Engineer: The site on large ribosomal subunit protein uL22, from an Omnitrophica bacterium, mixes nonpolar side chains with lysines, arginines and asparagines. A binder has to cover the greasy surface without stranding those polar groups away from water.

The target sequence: MVAKALARYIRISPRKTRLVANYVKGKRVGEALALLTNLNKRPCEFIEELLRSAISNAKRNPDIKEEELFISKLNVDGGPTLKRYRAGSMGRAMMIVHRTSHISIELDLISKPKSQISKEAGKETIGKKIRGRVFKKKTGRSK

The starting minibinder, 76 residues: SELARVEAMLERVRRDPSDENTVMEVMAAMRHLDNRDELDILRRLRALPISEDMKKQVQLQITLTEDDIAEEEYNQ

Predicted complex (target, then binder):
């Protein structure tokens, strides 16, 4: 895992969001961005923004190229529900429930460098860059 | 006009369903349609012999668009 991003309290249902997440999970970031942009739906907008944030976090290391990144993990957790009331039929208030979501994304490299840049001499440097930027180390990812 | 433009693109897909670039153009152009017009175009696109990967993308957008329509009707 070379980058992570988290979005909480997104006002979209986990069901819709999981449909999109399951479709883009495991794809290269360029492919995923194209899909999310073309669909132009609310869950896609949130996931796209989160993905762009994760890519930006990964690119803090200038050795990492966007084309080498893929979505290694994309989890959607249910957030708190929002209860609202509006006038219903028969003079009764009608409760409306709006669901929210928490979305977490992790990026990783498609292939490991097999040159001597990262595994022999530079291993400690790469590890320190990644280790020093743990982004939301705690996740609620049992699902 | 927006719908007419999208329908012209859909006709191009009908003539060559293996042209994934045109399929993707149809999907991008639909962002300016209302949800009911979009759903109509999506269902017609899904019925064409496009690739299985394109069918999956189109089906996902159908499901999301159906949910949007249901949400609109609830709020009326």
């Amino acid at each position: 895992m070379v980058a992570k991003a988290l979005a909480r309290y997104i006002r979209i249902s986990p069901r819709k969001t999981r449909l999109v997440a399951n479709y883009v999970k495991g794809k290269r970031v360029g492919e995923a961005l194209a899909l999310l942009t073309n669909l132009n739906k609310r869950p896609c907008e949130f996931i796209e923004e989160l993905l762009r944030s994760a890519i930006s976090n990964a690119k803090r290391n200038p050795d990492i190229k966007e084309e080498e990144l893929f979505i290694s993990k994309l989890n959607v957790d249910g957030g708190p529900t929002l209860k609202r009331y509006r006038a219903g039929s028969m003079g009764r208030a009608m409760m409306i429930v709006h669901r929210t979501s928490h979305i977490s994304i992790e990026l990783d490299l498609i292939s490991k460098p097999k040159s001597q840049i990262s595994k022999e001499a530079g291993k400690e440097t790469i590890g320190k860059k990644i280790r020093g930027r743990v982004f939301k180390k705690k996740t609620g990812r049992s699902k | 006009s927006e719908l007419a433009r999208v329908e012209a693109m859909l006709e191009r897909v009908r003539r060559d369903p293996s042209d994934e670039n045109t399929v993707m153009e149809v999907m991008a152009a639909m962002r300016h349609l209302d949800n009911r017009d979009e759903l109509d175009i999506l269902r017609r696109l899904r019925a064409l012999p496009i690739s299985e990967d394109m069918k999956k993308q189109v089906q996902l957008q159908i499901t999301l668009t159906e949910d949007d329509i249901a949400e609109e009707e609830y709020n009326q």

Analyst: Every structure and outcome here is a model's prediction, with nothing measured in a lab. Each design is built on the best so far, the working design, and compared with it.

Engineer: What does M24L do, in the binder's helix 2?

Analyst: It ranks about the same. The methionine only grazes target N38 and leucine finds no lasting contact, so little seems to be at stake. M24 stays.

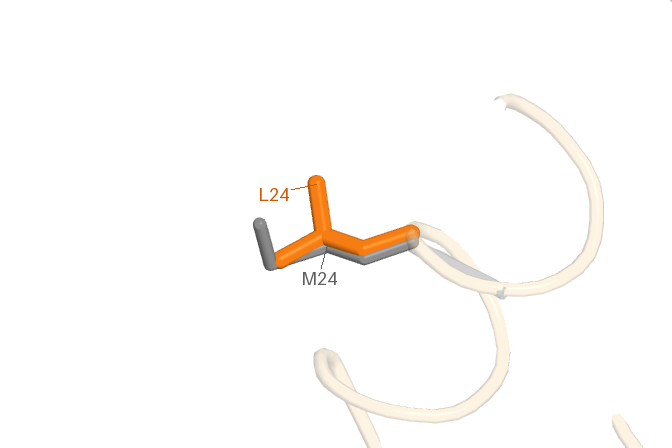
M24L, with the old binder laid onto the new pose: the old side chain is gray, the new one orange, and target residues, otherwise blue, are too distant to be drawn. Here and below, any dashes link polar atoms that lie close in one sampled model; a bond that most other predictions lack is treated as absent in the text.

Engineer: And A28G/Q61G, in helices 2 and 4?

Analyst: That ranks higher and becomes the working design. A28 has no stable contact, while G28 brushes target N38 and N40. Q61 rests on target L39, which G61 only skims, and binder D53 gains a hydrogen bond to target Y23. Removing side chains may let the helices settle closer, but neither change can be credited alone.

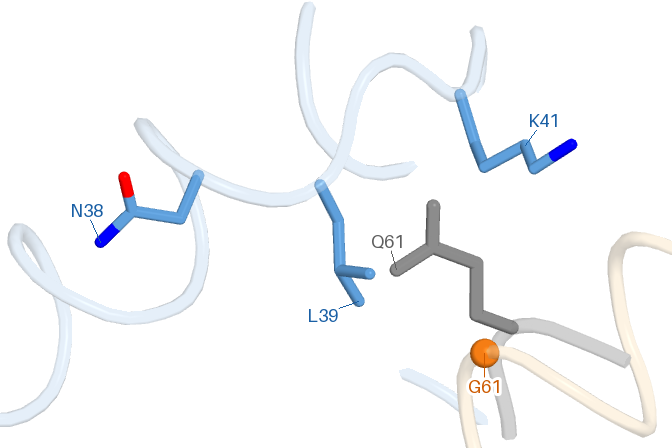
Q61G beside target N38, L39 and K41.

Engineer: What about E71A, in helix 4?

Analyst: The ranking hardly moves. Alanine gives up a salt bridge to target K16, which suggests that bridge is dispensable, perhaps because binder D68 also pairs with that lysine. E71 is kept.

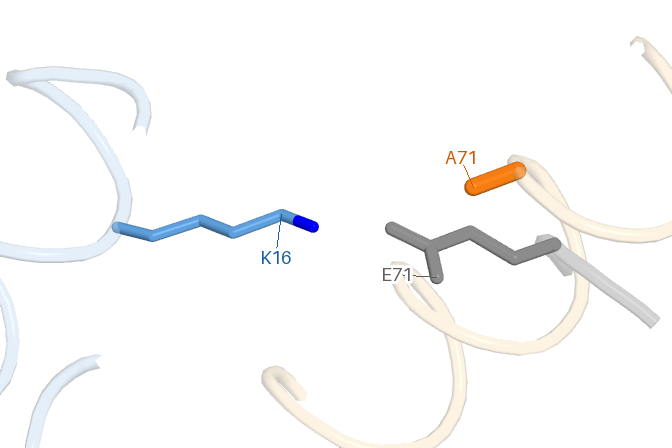
E71A beside target K16.

Engineer: How does D53F/T65E fare, both in helix 4?

Analyst: It is less likely to bind, by the model. D53 and T65 hydrogen-bond to target Y23 and K41 respectively. The variant cannot be placed reliably, so there are no new contacts to say which change hurts.

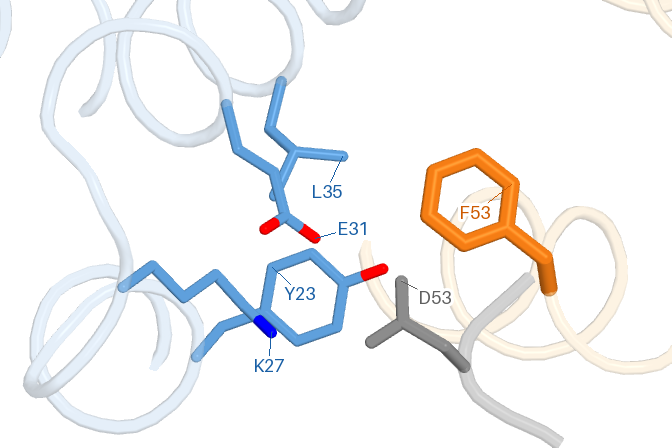
D53F with target Y23, K27, E31 and L35.

Engineer: What happens with L60V, in the same helix?

Analyst: It ranks lower. Leucine lies against target L19, V20 and L39, whereas valine meets Y23 and L39. The shorter side chain probably cannot reach across this nonpolar patch.

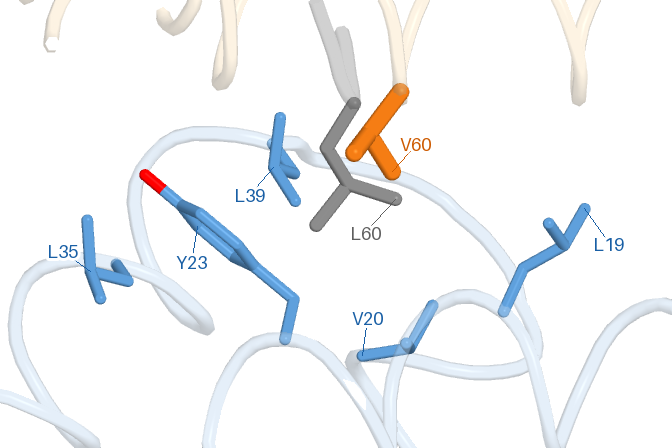
L60V among target L19, V20, Y23, L35 and L39.

Engineer: And L64M, a turn further along?

Analyst: The model makes binding less likely. Leucine presses against target K16 and K41, while methionine shifts to V20, K41 and P43. Lysine has a nonpolar stem, and branched leucine may fit those two stems better than flexible methionine does.

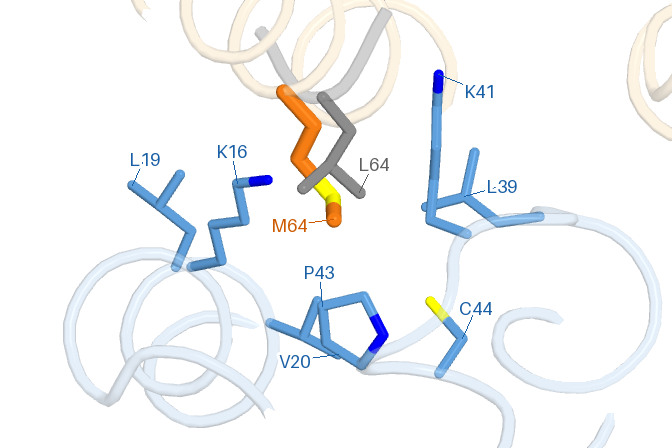
L64M with target residues including K16, V20, K41 and P43.

Engineer: What comes of E38K/L60F, in helices 3 and 4?

Analyst: It ranks far lower. Binder E38 forms a salt bridge with target K41 and L60 sits on the nonpolar patch, but the variant has no dependable placement. Charge reversal, added bulk or both could be responsible.

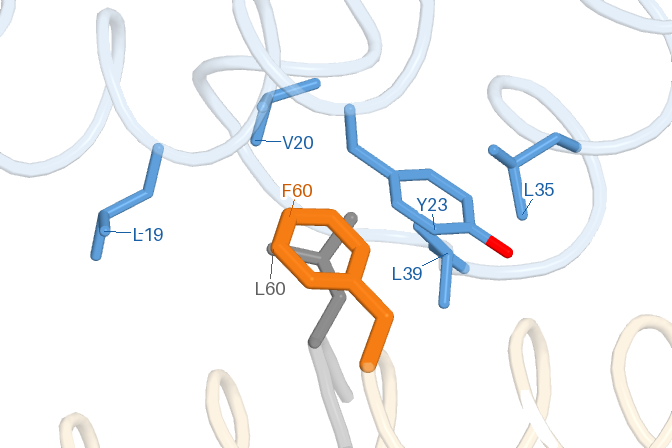
L60F among target L19, V20, Y23, L35 and L39.

Engineer: And L60K by itself?

Analyst: Binding is far less likely, by the model, and no convincing complex emerges. Putting a charge where leucine meets target L19, V20 and L39 would presumably strip it of water without supplying a partner.

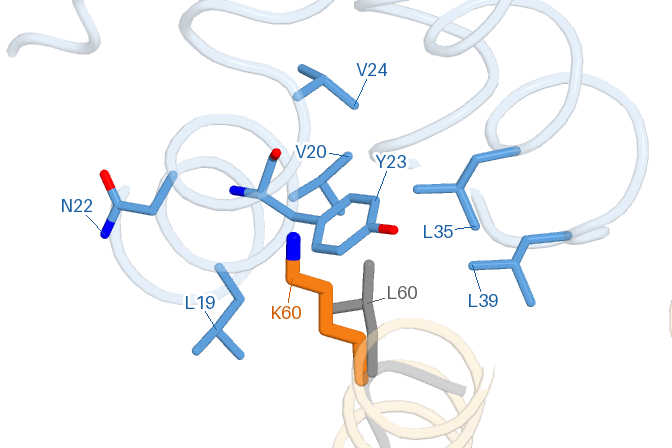
L60K laid onto the earlier design's pose, near target L19, V20, Y23 and L39.

Engineer: What does R31N do, in a binder loop?

Analyst: It falls far down the ranking. Arginine lies against target N40, and with asparagine the binder's position is uncertain. Reach may matter, though that contact hardly explains so large a drop.

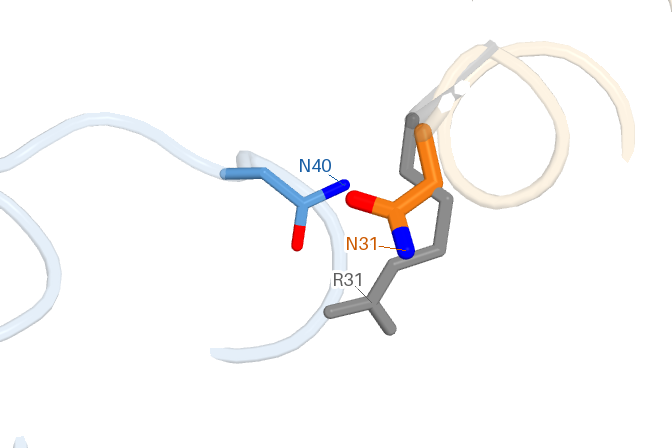
R31N laid onto the earlier design's pose, beside target N40.

Engineer: How about D67P, in helix 4?

Analyst: That ranks lower. Aspartate forms a salt bridge with target R15 and leans on K16. Proline only brushes K16, and binder D68 loses its bridge to target K41. Proline lacks a backbone amide hydrogen, so it may distort the helix and displace its neighbour.

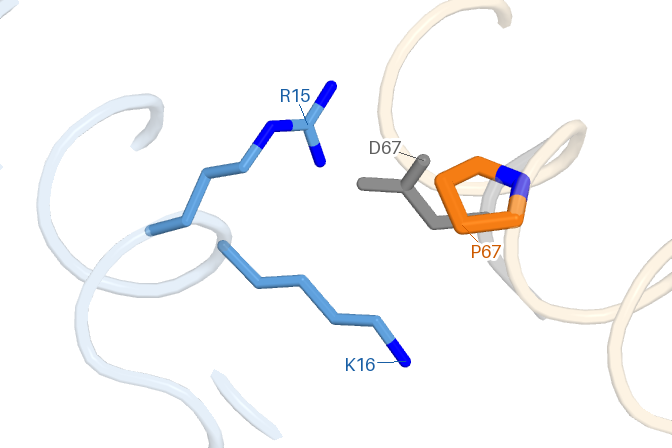
D67P near target R15 and K16, with the old binder laid onto the new pose.

Engineer: And E38R, in helix 3?

Analyst: It ranks about level, so E38 stays. The salt bridge to target K41 is lost and like charges come close, but arginine lies along K41 and hydrogen-bonds to the backbone of target L39. Binder N35 also gains a hydrogen bond to K41. These contacts plausibly offset the repulsion.

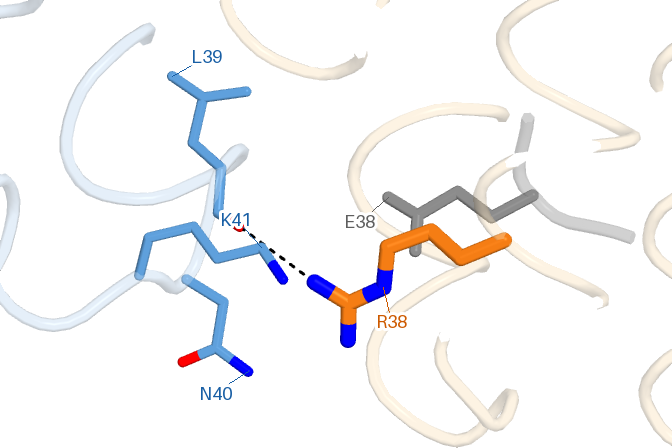
E38R beside target L39, N40 and K41.

Engineer: What about L60F/D67A, both in helix 4?

Analyst: The pair ranks lower. Phenylalanine keeps leucine's partners and adds target Y23, while alanine still meets target K16 but loses the R15 bridge. Binder G28 gains a backbone hydrogen bond to target N40, yet binder D53 and Q57 both lose Y23. The ring may crowd them out, though the two changes cannot be separated.

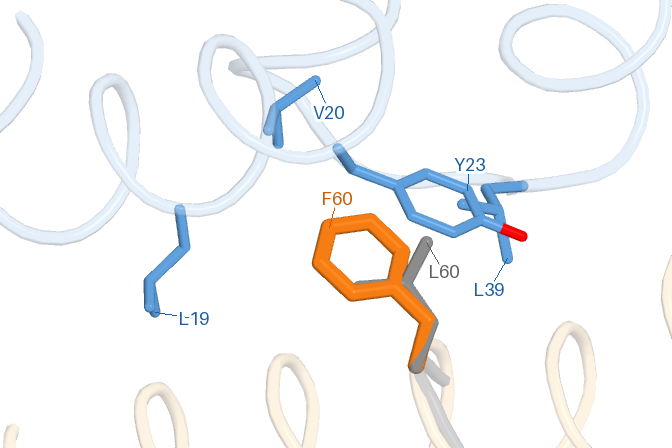
L60F near target L19, V20, Y23 and L39, with the old binder laid onto the new pose.

Engineer: Where does D68Y land, also in helix 4?

Analyst: Far below the working design. Aspartate bridges target K16 and K41, and the tyrosine variant has no trustworthy pose. A bulky, neutral ring probably cannot replace a compact negative charge between two lysines.

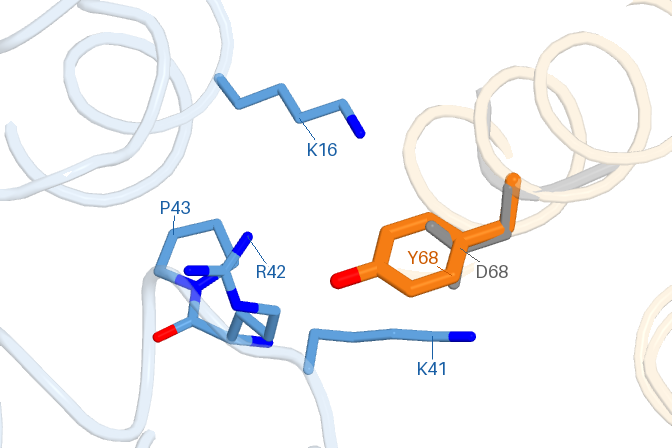
D68Y laid onto the earlier design's pose, near target K16, K41, R42 and P43.

Engineer: And M27L/T65Q, in helices 2 and 4?

Analyst: By the model, it is less likely to bind. Leucine grazes target N38 and L39 as methionine does, and glutamine preserves threonine's hydrogen bond to target K41. The contacts leave this result unexplained.

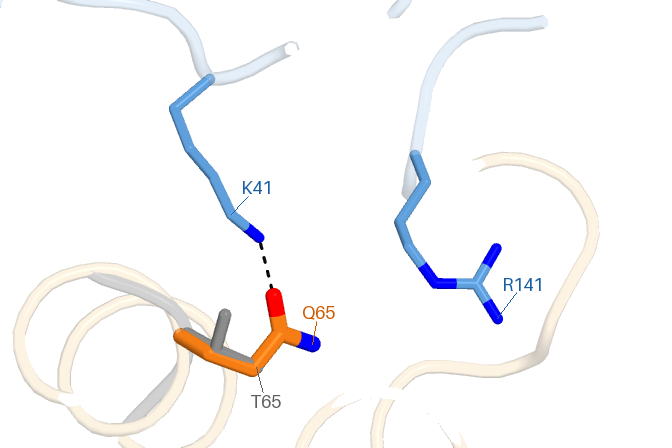
T65Q near target K41 and R141, with the old binder laid onto the new pose.

Engineer: What does R31T do in the loop?

Analyst: It ranks far lower, with no reliable placement. Threonine, like asparagine, is short and neutral, so arginine's length or charge seems to matter where it meets target N40.

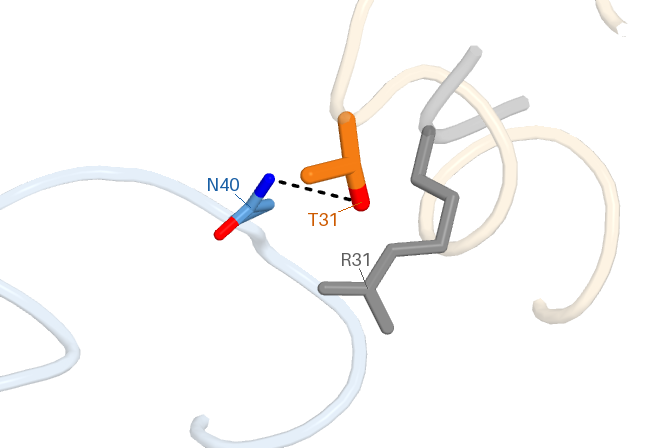
R31T beside target N40.

Engineer: How about D67M, in helix 4?

Analyst: It ranks far higher and becomes the working design. Methionine trades the salt bridge to target R15 for packing against R15, K16 and L19, and binder G28 gains a backbone hydrogen bond to target N40. A long nonpolar chain likely covers the charged residues' stems and extends to L19, which neither proline nor alanine reaches.

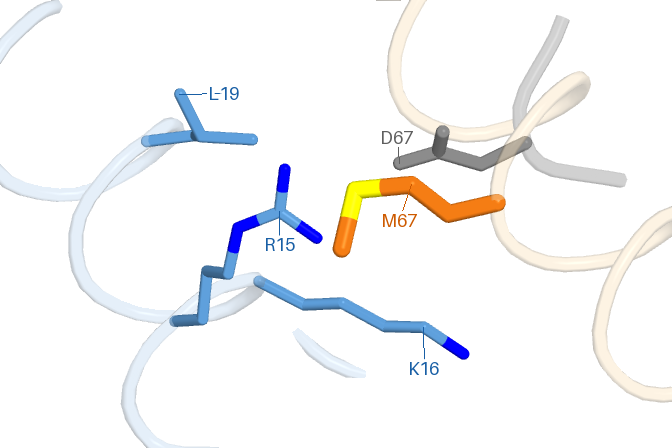
D67M beside target R15, K16 and L19.

Engineer: And Q57F, earlier in that helix?

Analyst: It is more likely to bind, by the model, and is carried forward. Glutamine rests on target Y23 and L35, and phenylalanine adds L39. Binder M24 now meets target L35, although binder D53's earlier hydrogen bond to Y23 is lost. An aromatic ring probably suits this nonpolar surface better than an amide.

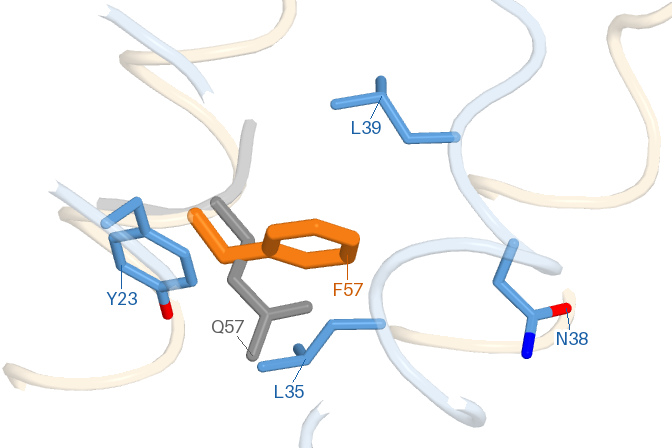
Q57F among target Y23, L35, N38 and L39.

Engineer: Which design is best overall?

Analyst: A28G/Q57F/Q61G/D67M, which ranks far higher than the start and has a confidently predicted interface.

Its sequence: SELARVEAMLERVRRDPSDENTVMEVMGAMRHLDNRDELDILRRLRALPISEDMKKFVQLGITLTEMDIAEEEYNQ

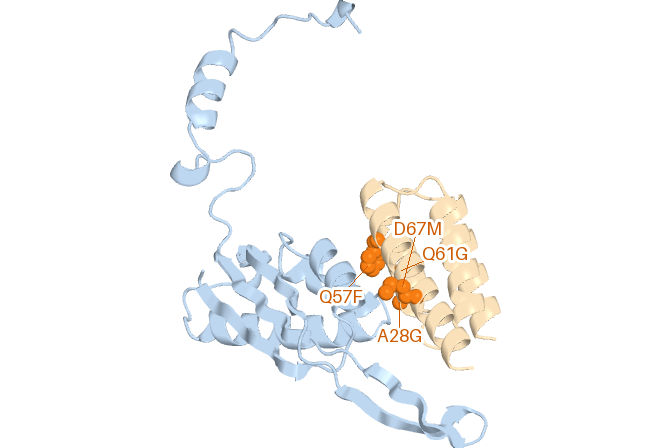
The final complex, with the target pale blue, the binder pale orange and the side chains that differ from the start as orange spheres.

Engineer: So what does this target want from a binder?

Analyst: The predictions favor a nonpolar stripe along binder helix 4: an aromatic ring at 57 against target Y23, L35 and L39, leucines at 60 and 64, and methionine at 67 across target R15, K16 and L19. Beside it, they favor aspartate at 68 between target K16 and K41, and arginine at 31 against target N40. Glycines at 28 and 61 are supported as a pair, with G28's backbone hydrogen-bonding to target N38 and N40 in the final complex. Binder T65 hydrogen-bonds to target K41, though its own contribution is never isolated.

Salt bridges differ in value: those of binder E38 and E71 appear replaceable, and position 67 ranks higher with methionine's packing. The predictions argue against valine or lysine at 60, methionine at 64, proline at 67, tyrosine at 68 and short polar residues at 31. Phenylalanine at 60 is also suspect, though it appears only alongside other changes.